# Side-chain edits in a minibinder against a Spirosoma WYL domain-containing protein

Target sequence: MMENSTLQKSLFFTIESAILDQRVIQINVQGAWRTLEPYQLGLSRQGSRKLTLYGYCRDRACVSRTNSRWQFFEIDQISRIELTTYSFLPHVSYSEQADLLHPVFFWVPTSVKACK

Starting binder, 64 residues: QRSRIEQLLWRLIFRNGERNPELGERLSEAYRRNGGRYDFEESLAILRSFYPEMVEFVYRFFGQ

Co-folded model of the target and the binder:
Amino acid sequence: MMENSTLQKSLFFTIESAILDQRVIQINVQGAWRTLEPYQLGLSRQGSRKLTLYGYCRDRACVSRTNSRWQFFEIDQISRIELTTYSFLPHVSYSEQADLLHPVFFWVPTSVKACK
Amino acid sequence: QRSRIEQLLWRLIFRNGERNPELGERLSEAYRRNGGRYDFEESLAILRSFYPEMVEFVYRFFGQ
């Protein structure tokens, strides 16, 4: 069951800031640190409708079941977050994932914005 | 705390107005009708009509 906590509220605003500033973050998920370019924060389209972070994982060990570095992290599974000093430019393969998160609260903009 | 939620909702209103042209048009119509200003309650109602779960989530998540 998701709980509203000081950590969760802090995660929301920290992630918002990182997305808008295009700043690389590190997150701890299940005891493992991941280095991530955060692209979108929104609700999962299916299932529990949990607050979910969509991002590009920079770690070599980041393997999704689709063998993709693009990954989703439910915010309630993040135990810690650290901002880094590094910035990123949108990855060339980045596109709006409107079918996977809906609604999207914050996103890294592309050069082309489609109505969704 | 109340101001912080309203500030977040304003950010969501205008960013989604930019991303969703239909929502943006609704906000522009209201702006013109109101003599060149945005009313918070009306703008929030417009956002809610397009993204009801977003608005509900904000109040549930931050309004506890």
């Amino acid at each position: 069951m998701m709980e509203n906590s000081t950590l969760q509220k802090s995660l929301f605003f920290t992630i918002e800031s990182a997305i808008l500033d295009q700043r690389v973050i590190q997150i701890n998920v299940q005891g493992a640190w991941r280095t991530l370019e955060p692209y979108q924060l929104g609700l999962s389209r299916q299932g529990s409708r949990k607050l979910t972070l969509y991002g590009y994982c920079r770690d070599r060990a980041c393997v999704s079941r689709t063998n993709s570095r693009w990954q989703f992290f439910e915010i309630d599974q993040i135990s810690r977050i650290e901002l880094t000093t590094y910035s990123f430019l949108p990855h060339v393969s980045y596109s709006e994932q409107a079918d996977l998160l809906h609604p999207v609260f914050f996103w890294v903009p592309t050069s082309v914005k489609a109505c969704k | 705390q109340r101001s912080r939620i309203e500030q977040l909702l304003w950010r969501l209103i205008f960013r989604n107005g930019e991303r969703n042209p239909e929502l943006g048009e609704r906000l522009s119509e209201a702006y013109r009708r109101n003599g060149g200003r945005y009313d918070f309650e009306e703008s929030l109602a417009i956002l809610r009509s397009f993204y009801p779960e977003m608005v509900e989530f904000v109040y549930r998540f931050f309004g506890q």

The target site combines helical residues (Q8, K9, F12, F13, E16, L20), strand residues (L43, L51, F105, F106, W107) and loop residues (R49, P103, V104). The binder meets it with helices 1 and 4. All structures and binding outcomes here are computed, and none has been checked by experiment. Each variant is built on and compared with the baseline, the best design up to that point.

## 1. N16H + E25R

Binder N16, in helix 1, lies against target W107, while E25, in helix 2, makes no lasting contact. With these edits in place, the binder is predicted to bind better, and the variant becomes the baseline. H16 keeps the W107 contact and adds hydrogen bonds to the backbone of target V104 and F105. These probably explain the gain, although a contribution from R25, still off the interface, cannot be excluded.

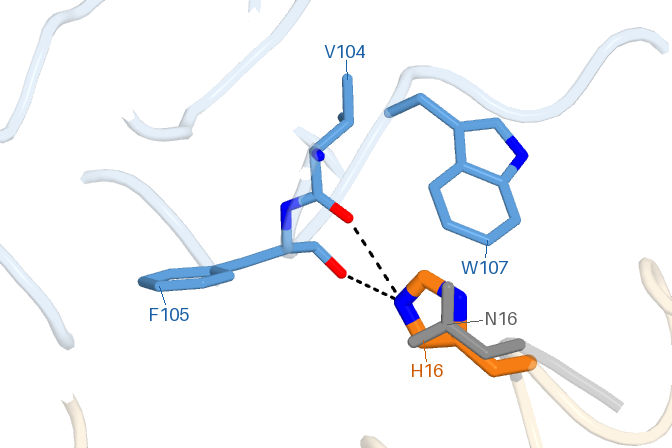
N16H beside target V104, F105 and W107, with the old side chain gray, the new one orange and target residues blue. The close-ups each come from a single predicted structure, whose polar contacts are dashed; the text counts only contacts that most of the models share.

## 2. R15W + H16F

Binder R15 touches target L20 and W107 and hydrogen-bonds to the W107 backbone; H16 bonds to the neighboring backbone. One would expect this variant to bind more weakly than the baseline. Both new rings find aromatic partners, but the backbone hydrogen bonds disappear. Lost polar anchoring or added bulk could be responsible.

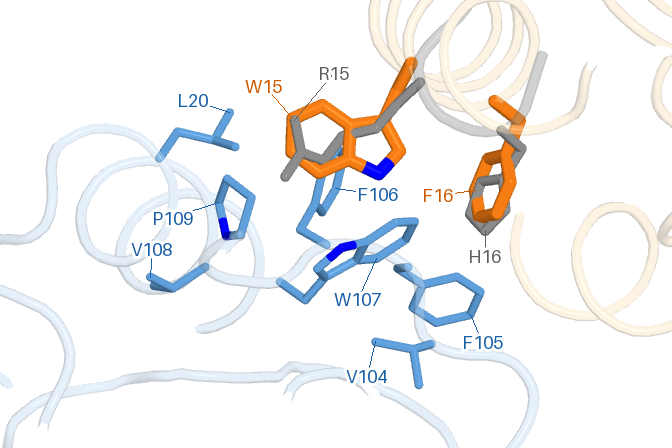
R15W + H16F near target L20 and V104 through P109.

## 3. E53Y + R60I

In helix 4, binder E53 touches target L43 and forms a salt bridge with R49, whereas R60 has no regular partner. Together, the edits lower the predicted affinity. Y53 rests against R49 but cannot pair with its charge, a likelier cause than I60, which stays out of contact.

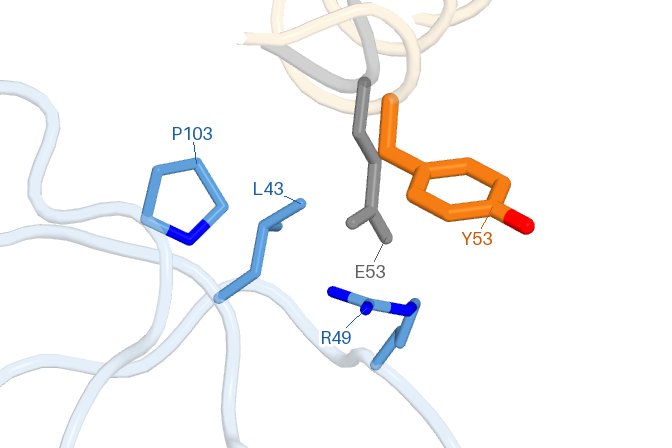
E53Y with target L43, R49 and P103.

## 4. H16Q + E41D

Binder H16 bonds to the backbone of target V104 and F105, and E41, in helix 3, lies off the interface. In this variant, the modelled interaction is essentially preserved, and the baseline stands. Q16 retains the V104 bond and W107 packing, suggesting that the F105 bond is dispensable.

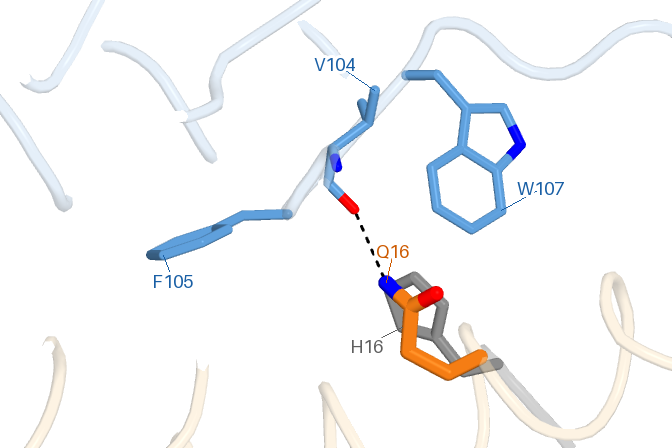
H16Q with target V104, F105 and W107.

## 5. F57V + R60F

Binder F57 sits among target L43, L51 and F105, while nearby R60 is unengaged. With these edits, predicted binding is much worse. V57 reaches the same residues and F60 gains no steady partner, so the contacts alone do not explain the drop. Valine may fill this hydrophobic patch poorly, and it is also less suited to a helix.

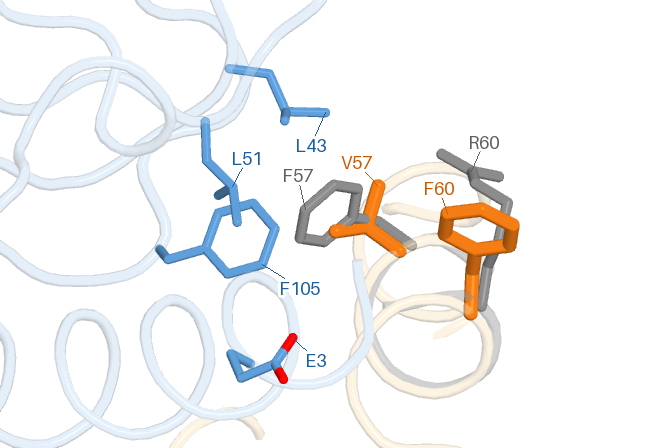
F57V + R60F with target E3, L43, L51 and F105.

## 6. M54I + F57M

Binder M54 covers target P103 and F105, which F57 also touches. The variant would be expected to bind far more weakly. I54 keeps methionine's partners, while M57 trades target L43 for F12. Loss of the aromatic ring is a plausible cause, but branching at position 54 could also disturb the packing.

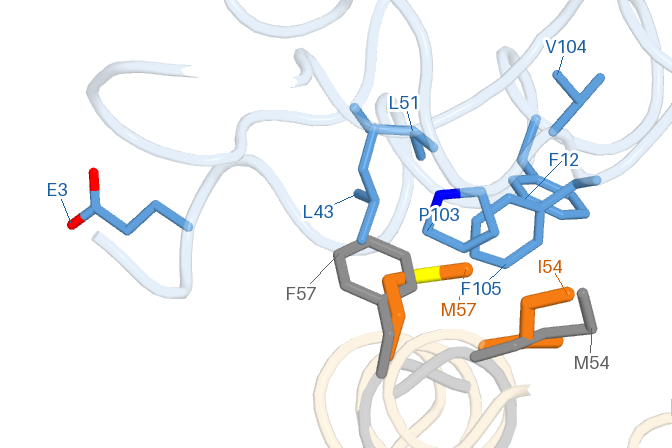
M54I + F57M among target F12, L43, L51, P103 and F105.

## 7. R15L

Binder R15 contacts target L20 and W107, including the W107 backbone. Introduced alone, R15L improves the predicted affinity and joins the baseline. L15 gives up those contacts and settles on target F106, which binder L8 no longer touches. A compact nonpolar side chain may suit that ring better than a long charged one, enough to outweigh the lost hydrogen bond.

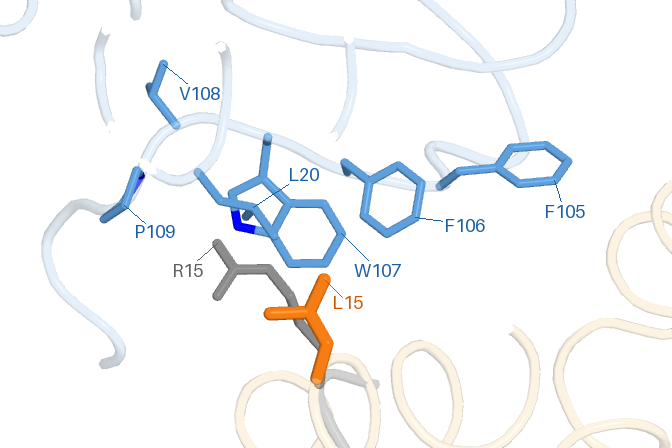
R15L with target L20 and F105 through P109.

## 8. F61M

Binder F61, in helix 4, packs against target Q8, K9, F12 and L51. In the F61M variant, the computed interaction is about as strong as before, and the edit is not kept. Methionine reaches all the same partners, so a sizable nonpolar side chain appears sufficient here.

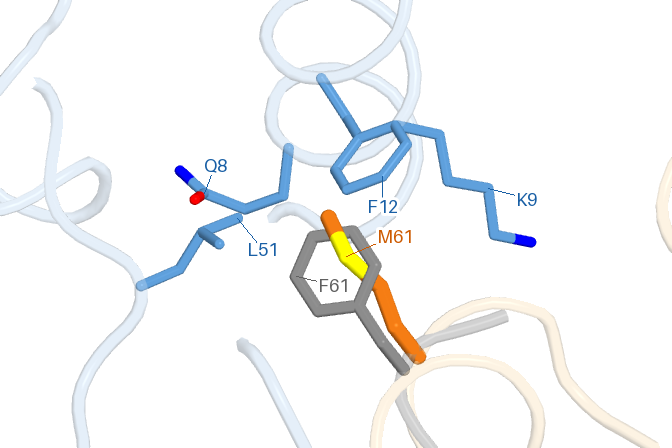
F61M with target Q8, K9, F12 and L51.

## 9. L15M + F61Q

Binder L15 rests on target F106, and F61 spans target Q8, K9, F12 and L51. With both replaced, the binder is predicted to bind much worse. M15 keeps F106 and adds W107, but Q61 only grazes Q8 and K9. Since similarly sized methionine is tolerated at 61, the polar amide is the likely problem, though it is not tested alone.

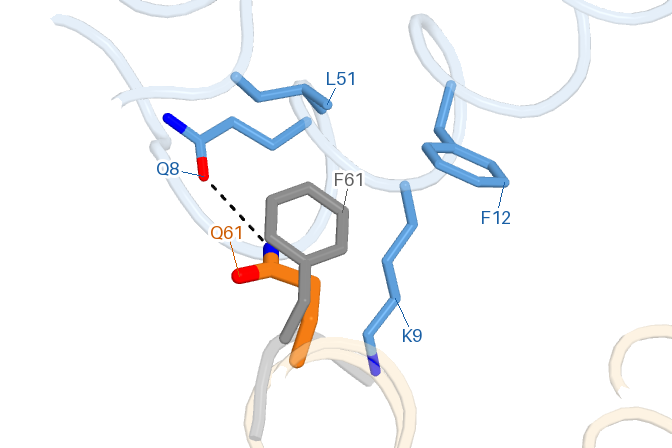
F61Q with target Q8, K9, F12 and L51.

## 10. L12M

Binder L12, in helix 1, lies against target F105 and F106. One would expect the L12M variant to bind about as tightly as the baseline, which is unchanged. M12 meets both rings, with small contact shifts elsewhere, suggesting that either aliphatic side chain serves.

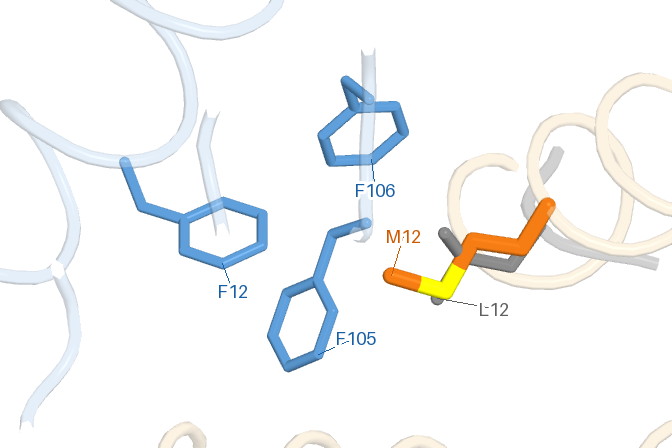
L12M with target F12, F105 and F106.

## 11. D39A

Binder D39 occupies a loop with no persistent target contact. Alanine here leaves the predicted affinity roughly conserved and is not adopted. A39 also stays clear of the target. A salt bridge appears between binder R19 and target E96, without evident benefit.

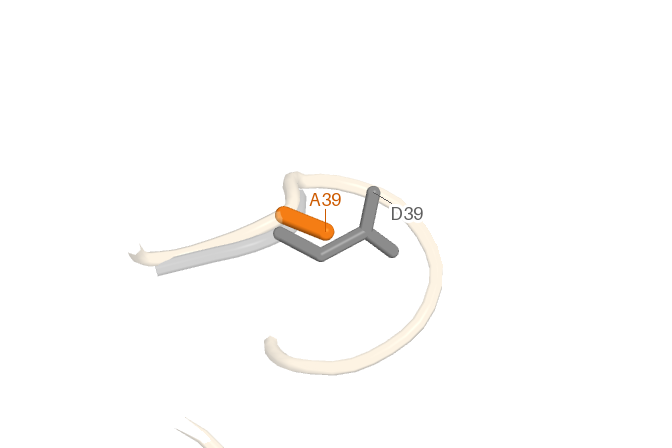
D39A, with no target residue close enough to be drawn.

## 12. S28A + F61M

Binder S28, in helix 2, is off the interface, while F61 touches target Q8, K9, F12 and L51. The modelled interaction is about equal to that of the baseline, so neither edit is retained. A28 makes no steady contact, and M61 this time misses L51, a loss that appears tolerable while it still covers F12.

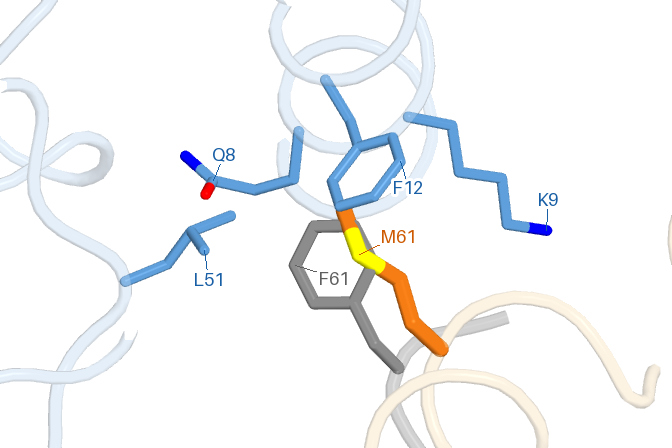
F61M with target Q8, K9, F12 and L51.

## 13. E53I + F57I

Binder E53 pairs with target R49, and F57 contacts target L43, L51 and F105. With isoleucine at both positions, predicted binding is far weaker. I53 only brushes L43 and R49, and I57 loses L51. Both the missing salt bridge and the smaller hydrophobic side chain probably cost, in proportions that cannot be separated.

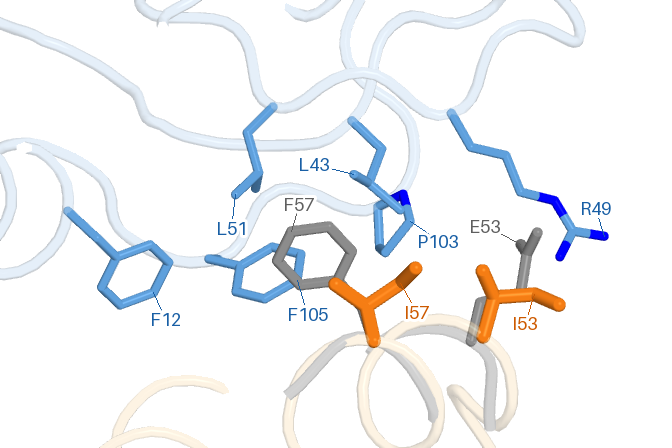
E53I + F57I among target F12, L43, R49, L51, P103 and F105.

## 14. H16Y

Binder H16 packs against target W107 and bonds to the V104 and F105 backbone. The H16Y variant is expected to bind much more weakly. Y16 contacts only V104, retaining that hydrogen bond, and binder L12 and L15 both leave target F106. Glutamine tolerates losing the F105 bond, so the likelier cause is a bulky ring shifting helix 1.

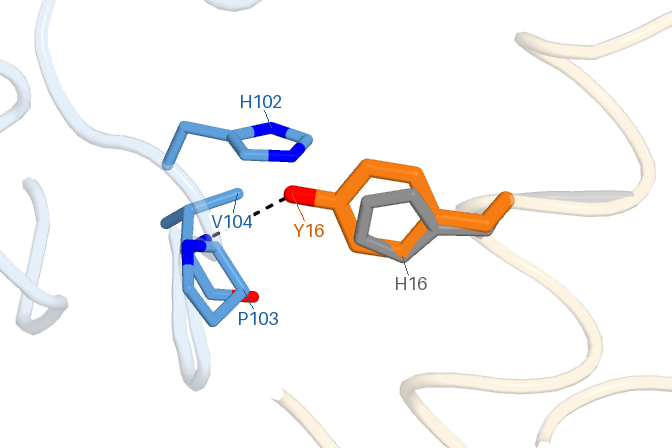
H16Y with target H102, P103 and V104, the old binder laid onto the new pose.

## 15. F62R

Binder F62, in helix 4, packs against target K9, F12 and F13. Arginine at this position reduces the predicted affinity. R62 makes only glancing contact with K9, and binder F61 loses target L51. The edit likely uncovers the aromatic pair while placing a positive charge beside a lysine.

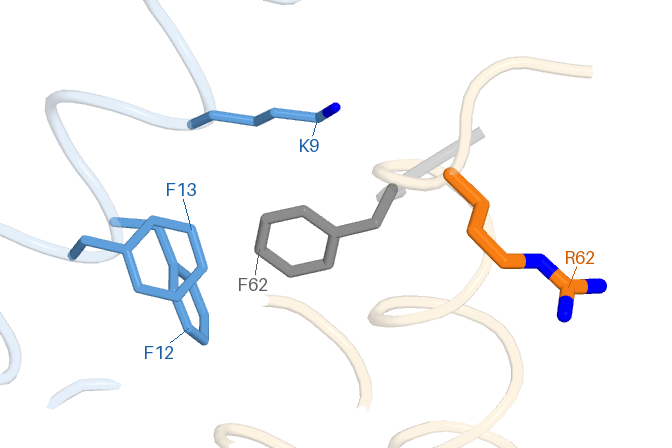
F62R with target K9, F12 and F13.

## 16. R2P + R4V

Binder R2 sits in the N-terminal loop without a steady partner, and R4, in helix 1, touches target F13. In this variant, the modelled interaction is strengthened, and both edits are kept. V4 still touches F13 and P2 remains unengaged, so the contacts offer no clear explanation. Valine may suit the ring better, or proline may order the start of the helix.

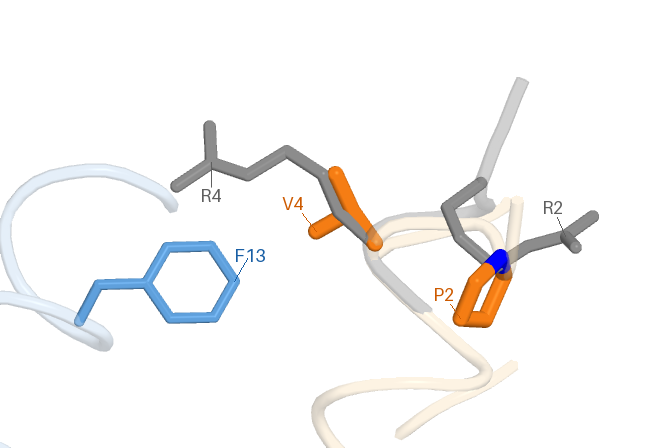
R2P + R4V with target F13.

## Final design and interface preferences

The best design carries R2P + R4V + R15L + N16H + E25R. It is predicted to bind far better than the starting binder, with a confidently modelled interface.

Final sequence: QPSVIEQLLWRLIFLHGERNPELGRRLSEAYRRNGGRYDFEESLAILRSFYPEMVEFVYRFFGQ

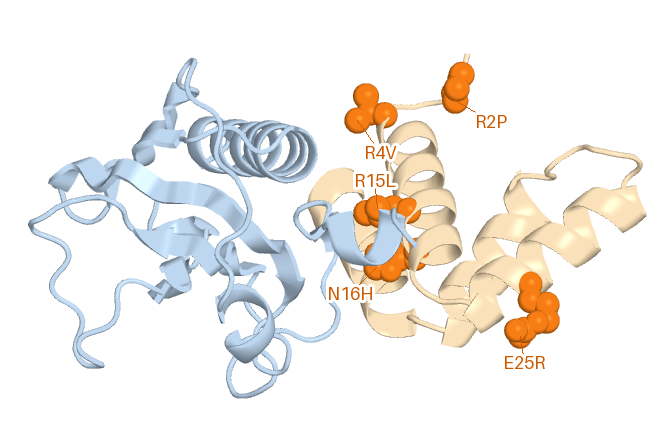
The final complex, with the target pale blue, the binder pale orange and side chains that differ from the start as orange spheres.

The predictions favor nonpolar coverage of the target's aromatic residues. On binder helix 1, that means V4 and L8 on target F13, leucine or methionine at 12 on F105 and F106, and leucine at 15 on F106. Position 16 favors histidine or glutamine, which can hydrogen-bond to the target V104 backbone while staying against W107.

On helix 4, the models favor phenylalanine at 57 among target L43, L51 and F105, with M54 alongside. They accept phenylalanine or methionine at 61 and prefer phenylalanine at 62, both positions covering target F12. Salt bridges from binder E53 to target R49 and from binder R11 to target E16 complete the interface, although R11, like L8, is never varied.

The changes to avoid, on these predictions, are large aromatic rings at 16, polar or charged side chains at 61 and 62, loss of the acid at 53, and loss of the ring at 57. The evidence for 53, 57 and the polar edit at 61 comes only from paired edits, but every variant replacing F57 is predicted to bind far more weakly.